Researcher: How does a binder grip a helical surface where exposed nonpolar side chains lie among arginines and glutamates? The target is Mediator of RNA polymerase II transcription subunit 21, from Zymoseptoria tritici.

Target sequence: MDITDAPRTPPEADEREQYSQCVALIGERMFDDAVLLLRNLVAELEGRDRNAIPSKEFMLQEIGALRLLVHGLEGLGRDEEARRKEEEVEMKQLQLELMG

Starting minibinder: MSPLERLKRKRLREINAEAVSYEEAPLELLSDIILVAIKKLDRAKSLEEVERIVAQFEEVFAILDAGENEENFEKVREKLKEIAAS

Here is the predicted structure of the unmutated complex.
Amino acid sequence: MDITDAPRTPPEADEREQYSQCVALIGERMFDDAVLLLRNLVAELEGRDRNAIPSKEFMLQEIGALRLLVHGLEGLGRDEEARRKEEEVEMKQLQLELMG
Amino acid sequence: MSPLERLKRKRLREINAEAVSYEEAPLELLSDIILVAIKKLDRAKSLEEVERIVAQFEEVFAILDAGENEENFEKVREKLKEIAAS
């Protein structure tokens, strides 16, 4: 059976769809699952930033995903991890301001 | 699950689905929308209060329907501050 690549079609899970899935899991109080997906989403977004010219749009996407991750960690009661991630958000917000 | 909790989950899914439809909106703004919605809906104590909260987010989406641009993103940010404070 021939399985033909369709490289022109984006992957099923784009950033907004993954984000929607993470919010749905948070709404269902499935914080463990939400945090796992959010760590993957953040890693994907940060990887794209390294491979391209930094932009305000990329930074805003990373900040949005990180803020959801902070929420998920707080939902698990992992407050020290949530604080460390919130510090990352603050550093990215400062970086965003310096990009003018 | 209680009827109140069922309505909260349904409305949050609807708010999320609409928020992500604004493809030019920054993800950070969409995160702000969803996080405020979660906080408000979690504290709602009646079906009537849930519907009032949903109406506030309909106003948010009306701003984005008028245009996905920097001016309107700022209007959404201001509206979200009002919702969070109410």

Modeller: It has to cover the nonpolar surface while leaving charged groups with partners or water. All structures and binding changes here are computed, reflecting how a structure prediction rates each variant's interface, and none is measured.

Researcher: What do E28F and I38Y do in the binder's second helix?

Modeller: The modelled interface deteriorates sharply against the starting design, our reference. Binder Phe28 still touches target Leu60 but loses the glutamate's salt bridge to Arg67. Tyr38 packs against target Ile26, Arg29 and His71 and hydrogen-bonds to Arg29, where isoleucine made little contact. The lost bridge may outweigh those gains, but neither substitution is tested alone.

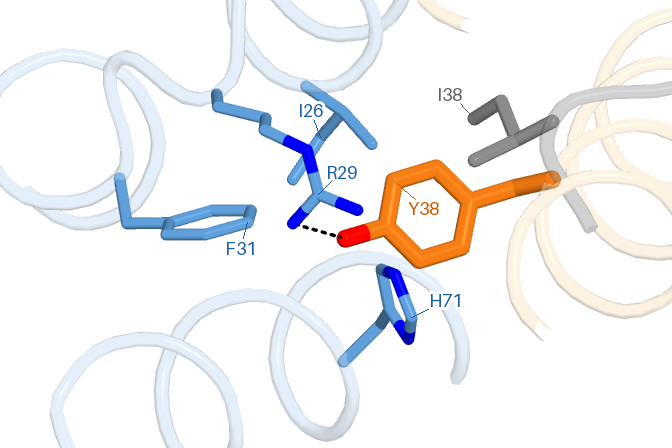
I38Y, with the old side chain gray, the new one orange, and target Ile26, Arg29 and His71 blue. Throughout, dashed lines are the polar contacts of just the one model drawn; the text counts only contacts that most of the models share.

Researcher: And N16L, P26L and D42N?

Modeller: They are strongly disfavored by the calculation. In the reference, binder Asn16 in the first helix hydrogen-bonds to target Ser20, loop residue Pro26 grazes target Arg16, and Asp42 pairs with target Arg29. The variant has no reliable placement, so its contacts are unknown.

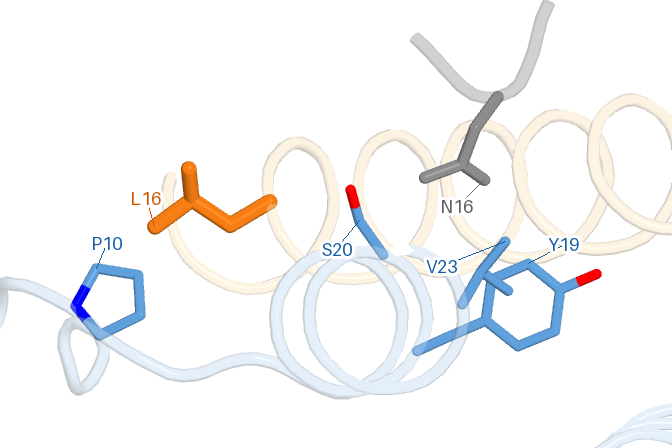
N16L overlaid on the reference pose, with target Tyr19, Ser20 and Val23.

Researcher: What about L12E, Y22R and A25S?

Modeller: These are predicted to impair binding greatly. Binder Leu12 originally brushes target Gly27, while the loop meets target Arg16 lightly through Tyr22 and by a backbone hydrogen bond from Ala25. A new arginine there might repel Arg16, but the pose is too uncertain to tell.

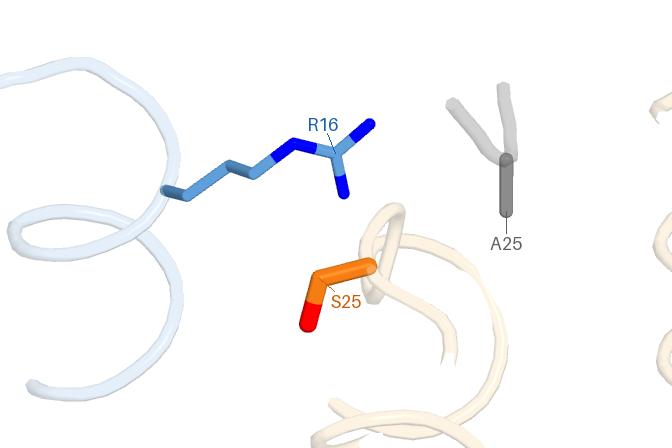
A25S superimposed on the reference pose beside target Arg16.

Researcher: How do I34V, L35Q and I38V fare along the second helix?

Modeller: The modelled interaction gets much weaker, with no dependable pose. In the reference, Ile34 covers target Tyr19 and Val23, and Leu35 lies against target Arg67, Leu68 and His71. Smaller or more polar side chains plausibly erode this nonpolar face.

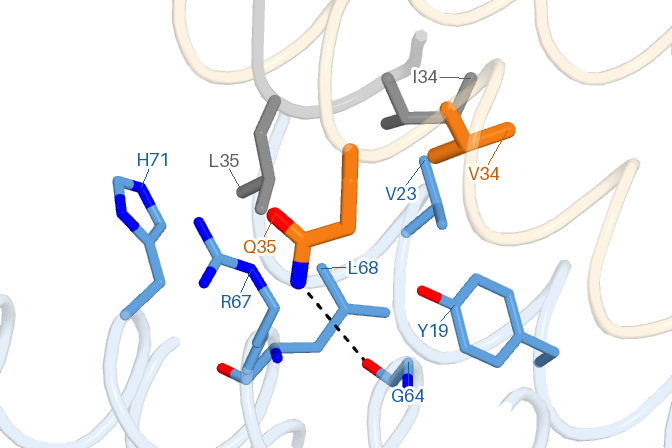
L35Q and I34V with target Tyr19, Val23, Arg67, Leu68 and His71.

Researcher: What follows from R9K, A25E and P26M?

Modeller: The calculation heavily disfavors them. Binder Arg9 starts with a salt bridge to target Glu28, and the other substitutions alter the loop beside target Arg16. Lysine keeps the charge, but without a trustworthy pose the cause stays open.

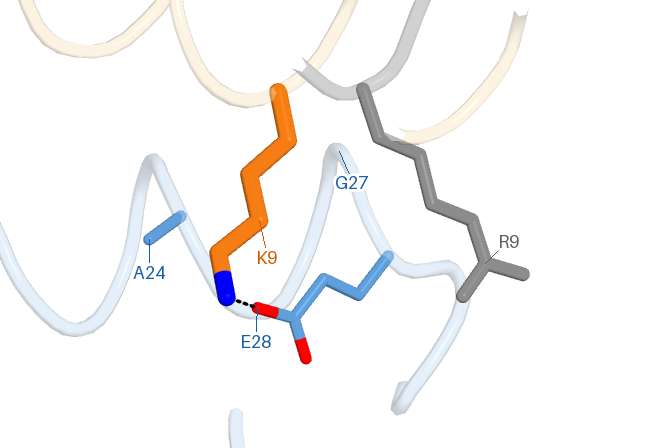
R9K with target Ala24, Gly27 and Glu28.

Researcher: And P26M paired with R13Y?

Modeller: The modelled interface deteriorates badly, and the binder's placement is uncertain. Tyrosine cannot replace the salt bridge from binder Arg13 to target Glu28, and removing proline may loosen the loop.

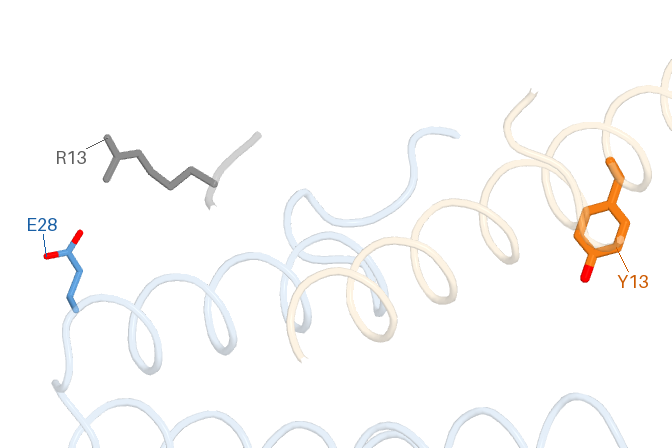
R13Y laid onto the reference pose near target Glu28.

Researcher: What does L27N do, early in the second helix?

Modeller: The modelled interface improves greatly, making this the reference. Leucine rested against target Tyr19 and Gln61; asparagine keeps the Tyr19 contact and hydrogen-bonds to target Arg16. Binder Leu30 gains packing with Arg16, and Ile34 with target Gly27, although binder Glu23 loses its backbone bond to Arg16. Giving that arginine a polar side-chain partner probably helps.

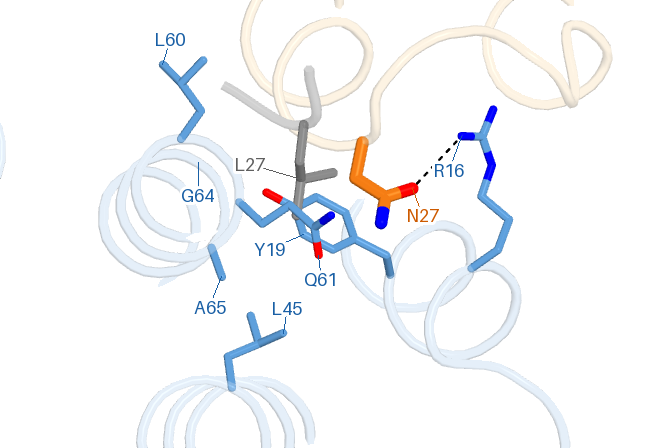
L27N with target Arg16, Tyr19 and Gln61.

Researcher: From there, what about N27L, L30W and L35V?

Modeller: This round is predicted to impair binding severely. Leu27 gives up the hydrogen bond to target Arg16, while Trp30 contacts that arginine as Leu30 did. The shorter Val35 keeps target Arg67 but no longer reaches Leu68 or His71. Both losses may contribute.

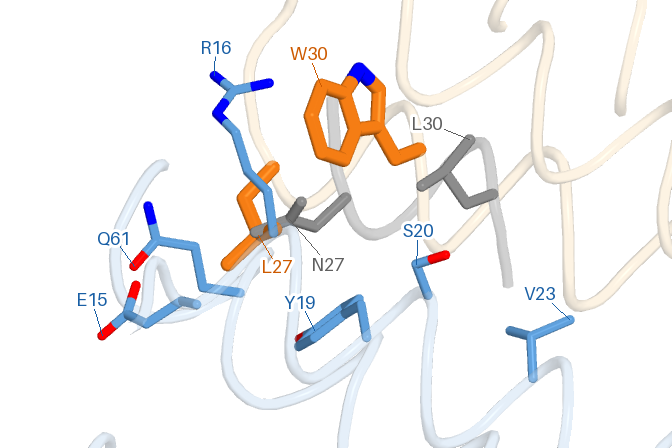
N27L and L30W with target Arg16, Tyr19 and Gln61.

Researcher: And N27L with R13K?

Modeller: The modelled interaction gets far weaker. Leu27 again touches target Arg16 without a hydrogen bond, and Lys13 hardly reaches target Glu28, with which arginine formed a salt bridge. Keeping a charge need not keep a contact, though the reversal at position 27 could explain the result alone.

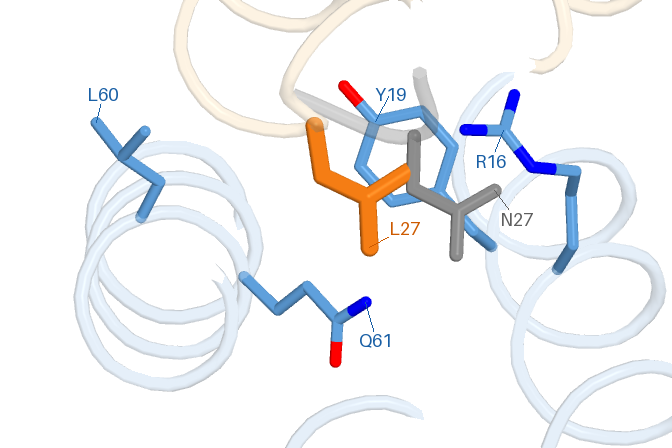
N27L with target Arg16, Tyr19, Leu60 and Gln61.

Researcher: What does L35Q do by itself?

Modeller: It is strongly disfavored by the calculation. Glutamine still meets target Arg67 and Leu68 but loses His71. The binder shifts, rearranging its first helix's contacts and taking Asn27 off target Tyr19. This suggests that leucine's nonpolar bulk helps seat the second helix.

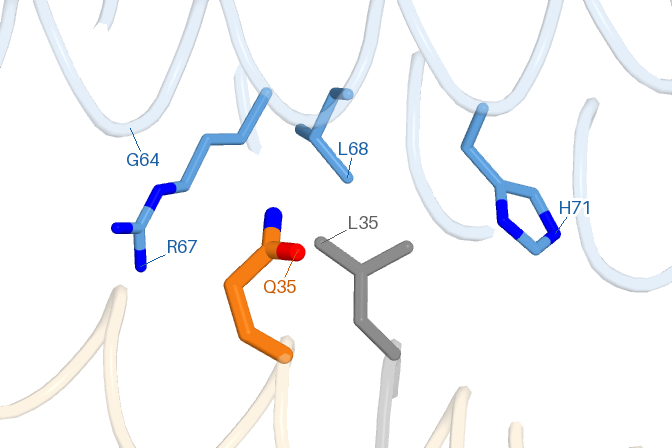
L35Q with target Arg67, Leu68 and His71.

Researcher: How about N16L, I34T and V54A?

Modeller: Together they are predicted to improve binding, and all enter the reference. Binder Leu16 stays against target Val23, giving up asparagine's hydrogen bond to its backbone. Thr34 also keeps Val23 and exchanges target Gly27 for Leu68. Position 54, in the third helix, has no consistent target contact before or after. The fit around Val23 may be better, but no single substitution can take the credit.

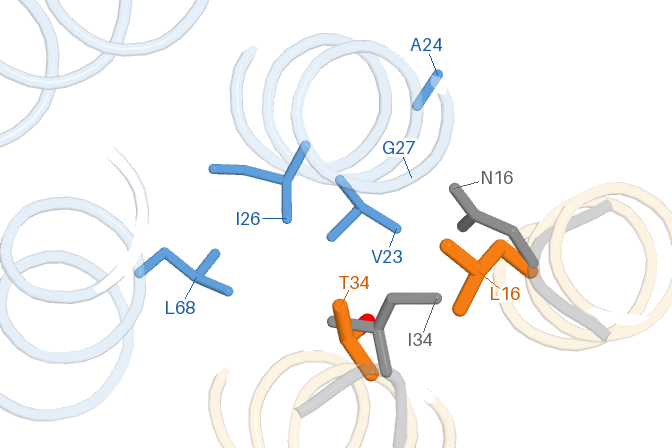
I34T and N16L with target Val23, Gly27 and Leu68.

Researcher: What happens with S31D in the second helix?

Modeller: The modelled interface deteriorates steeply, leaving no credible pose. Binder Ser31 sits against target Gly64 and Leu68, hydrogen-bonding to Tyr19 and the Gly64 backbone. Such a close approach probably cannot accommodate a larger, charged group that is costly to remove from water.

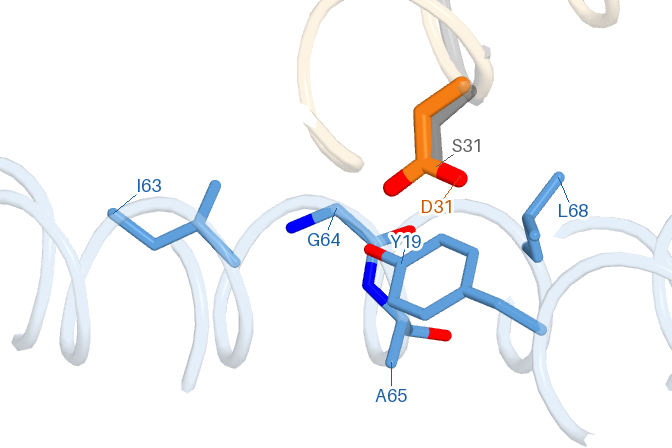
S31D overlaid on the reference pose, with target Tyr19, Gly64 and Leu68.

Researcher: And E5D, R13Y and N27Q?

Modeller: The modelled interaction becomes much weaker. Binder Asp5 loses the salt bridge to target Arg29, and Tyr13 loses the one to target Glu28. Gln27 retains packing with target Arg16 and Tyr19 but lacks asparagine's hydrogen bond. Any of these polar losses could matter.

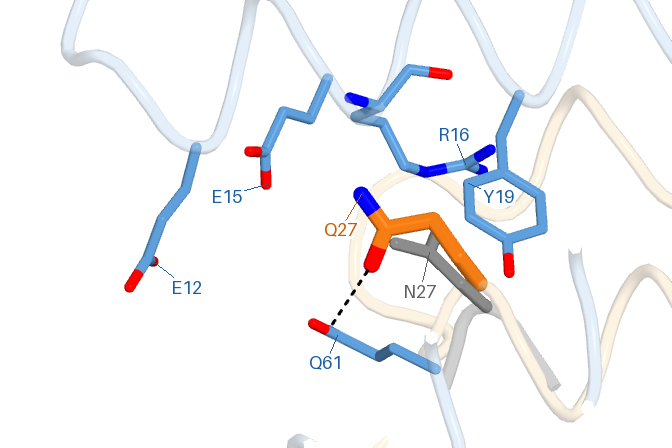
N27Q with target Arg16, Tyr19 and Gln61.

Researcher: What comes of N27F with E78K?

Modeller: The pair is favored by the calculation and becomes the reference. Phe27 loses the hydrogen bond to target Arg16 but spreads across Arg16, Tyr19, Leu45 and Gln61, and its backbone bonds to Tyr19. Binder Glu23 replaces Tyr22 as a backbone partner for Arg16, Pro26 meets target Leu60, and Glu5 loses its salt bridge. Position 78, in the fourth helix, has no lasting target contact either way, so Phe27 is the likelier cause, though it is not isolated. Its ring may cover enough surface to repay the lost bond where leucine could not.

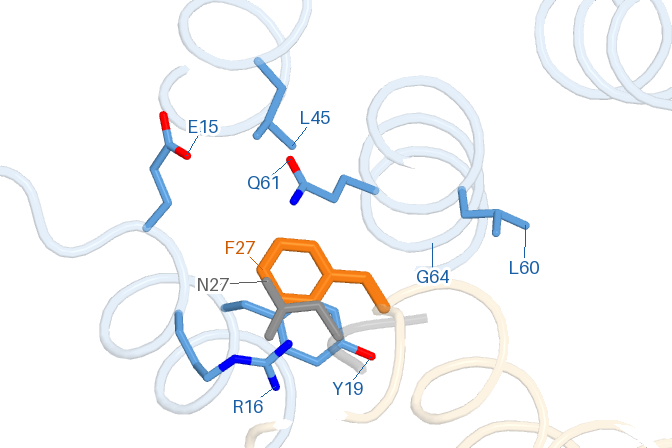
N27F with target Arg16, Tyr19, Leu45 and Gln61.

Researcher: What about F27W with L35Q?

Modeller: The modelled interaction gets weaker. Trp27 adds target Glu15 and Leu41 but loses the backbone bond to Tyr19. Gln35 only skims target Arg67, leaving Leu68 and His71, and binder Arg13 loses its salt bridge. Since L35Q is disfavored alone, tryptophan is not necessarily to blame.

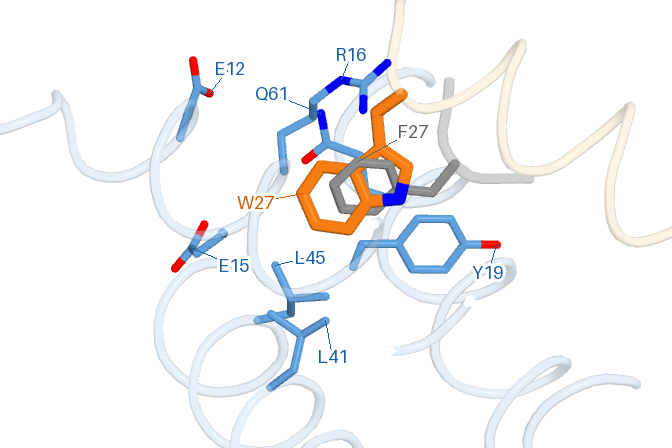
F27W with target Glu15, Arg16, Tyr19, Leu41 and Leu45.

Researcher: And L12M with L16F in the first helix?

Modeller: They are predicted to impair binding greatly. Phe16 extends from target Val23 to Ile26 and Gly27, but Met12 loses leucine's contact with Gly27, and binder Thr34 comes off target Leu68. The ring may gain its contacts by displacing its neighbours.

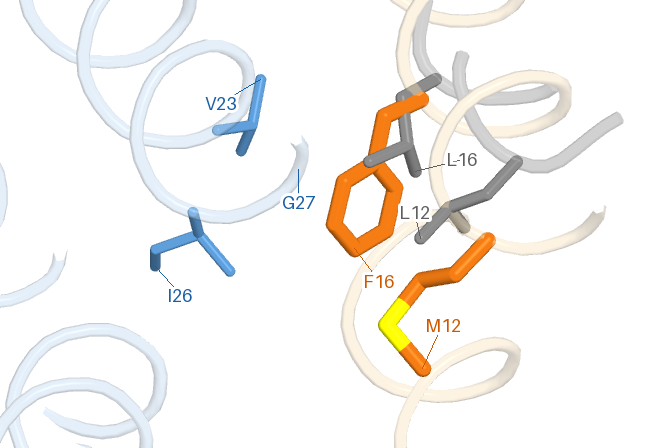
L16F and L12M with target Val23, Ile26 and Gly27.

Researcher: Which design comes out best overall?

Modeller: The one carrying N16L, L27F, I34T, V54A and E78K relative to the start. Its modelled interface is greatly improved and confidently predicted.

Final sequence: MSPLERLKRKRLREILAEAVSYEEAPFELLSDITLVAIKKLDRAKSLEEVERIAAQFEEVFAILDAGENEENFEKVRKKLKEIAAS

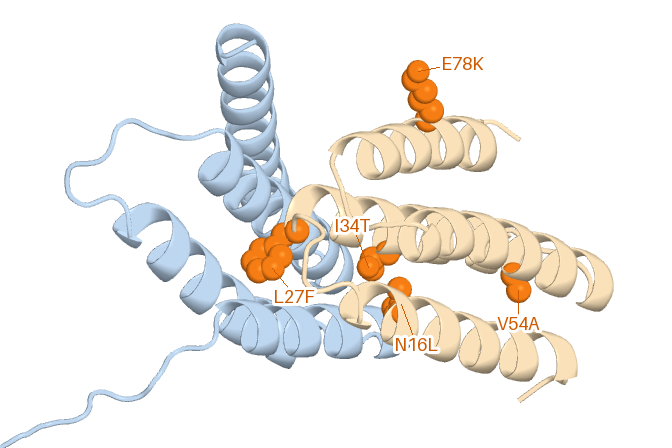
The final complex, with the target pale blue, the binder pale orange and side chains that differ from the start as orange spheres.

Researcher: So what does this target want from a binder?

Modeller: The predictions favor an interface built around the second helix. Binder position 27 suits phenylalanine spanning target Arg16, Tyr19, Leu45 and Gln61, with hydrogen-bonding asparagine as an alternative. Single substitutions support a small serine at 31, beside target Tyr19 and Gly64, and leucine at 35, against target Arg67, Leu68 and His71. Binder Leu16 and Thr34, meeting target Val23 and Leu68 respectively, are supported only as part of a group.

Around this core, the favored design keeps salt bridges from binder Arg13, Asp32 and Asp42 to target Glu28, Arg67 and Arg29 respectively, and offers its loop backbone to target Arg16. The predictions argue most directly against aspartate at 31, glutamine at 35 and leucine at 27. On the less certain evidence of combined substitutions, they also discourage removing those bridges, replacing Pro26 or putting an aromatic ring at binder position 16.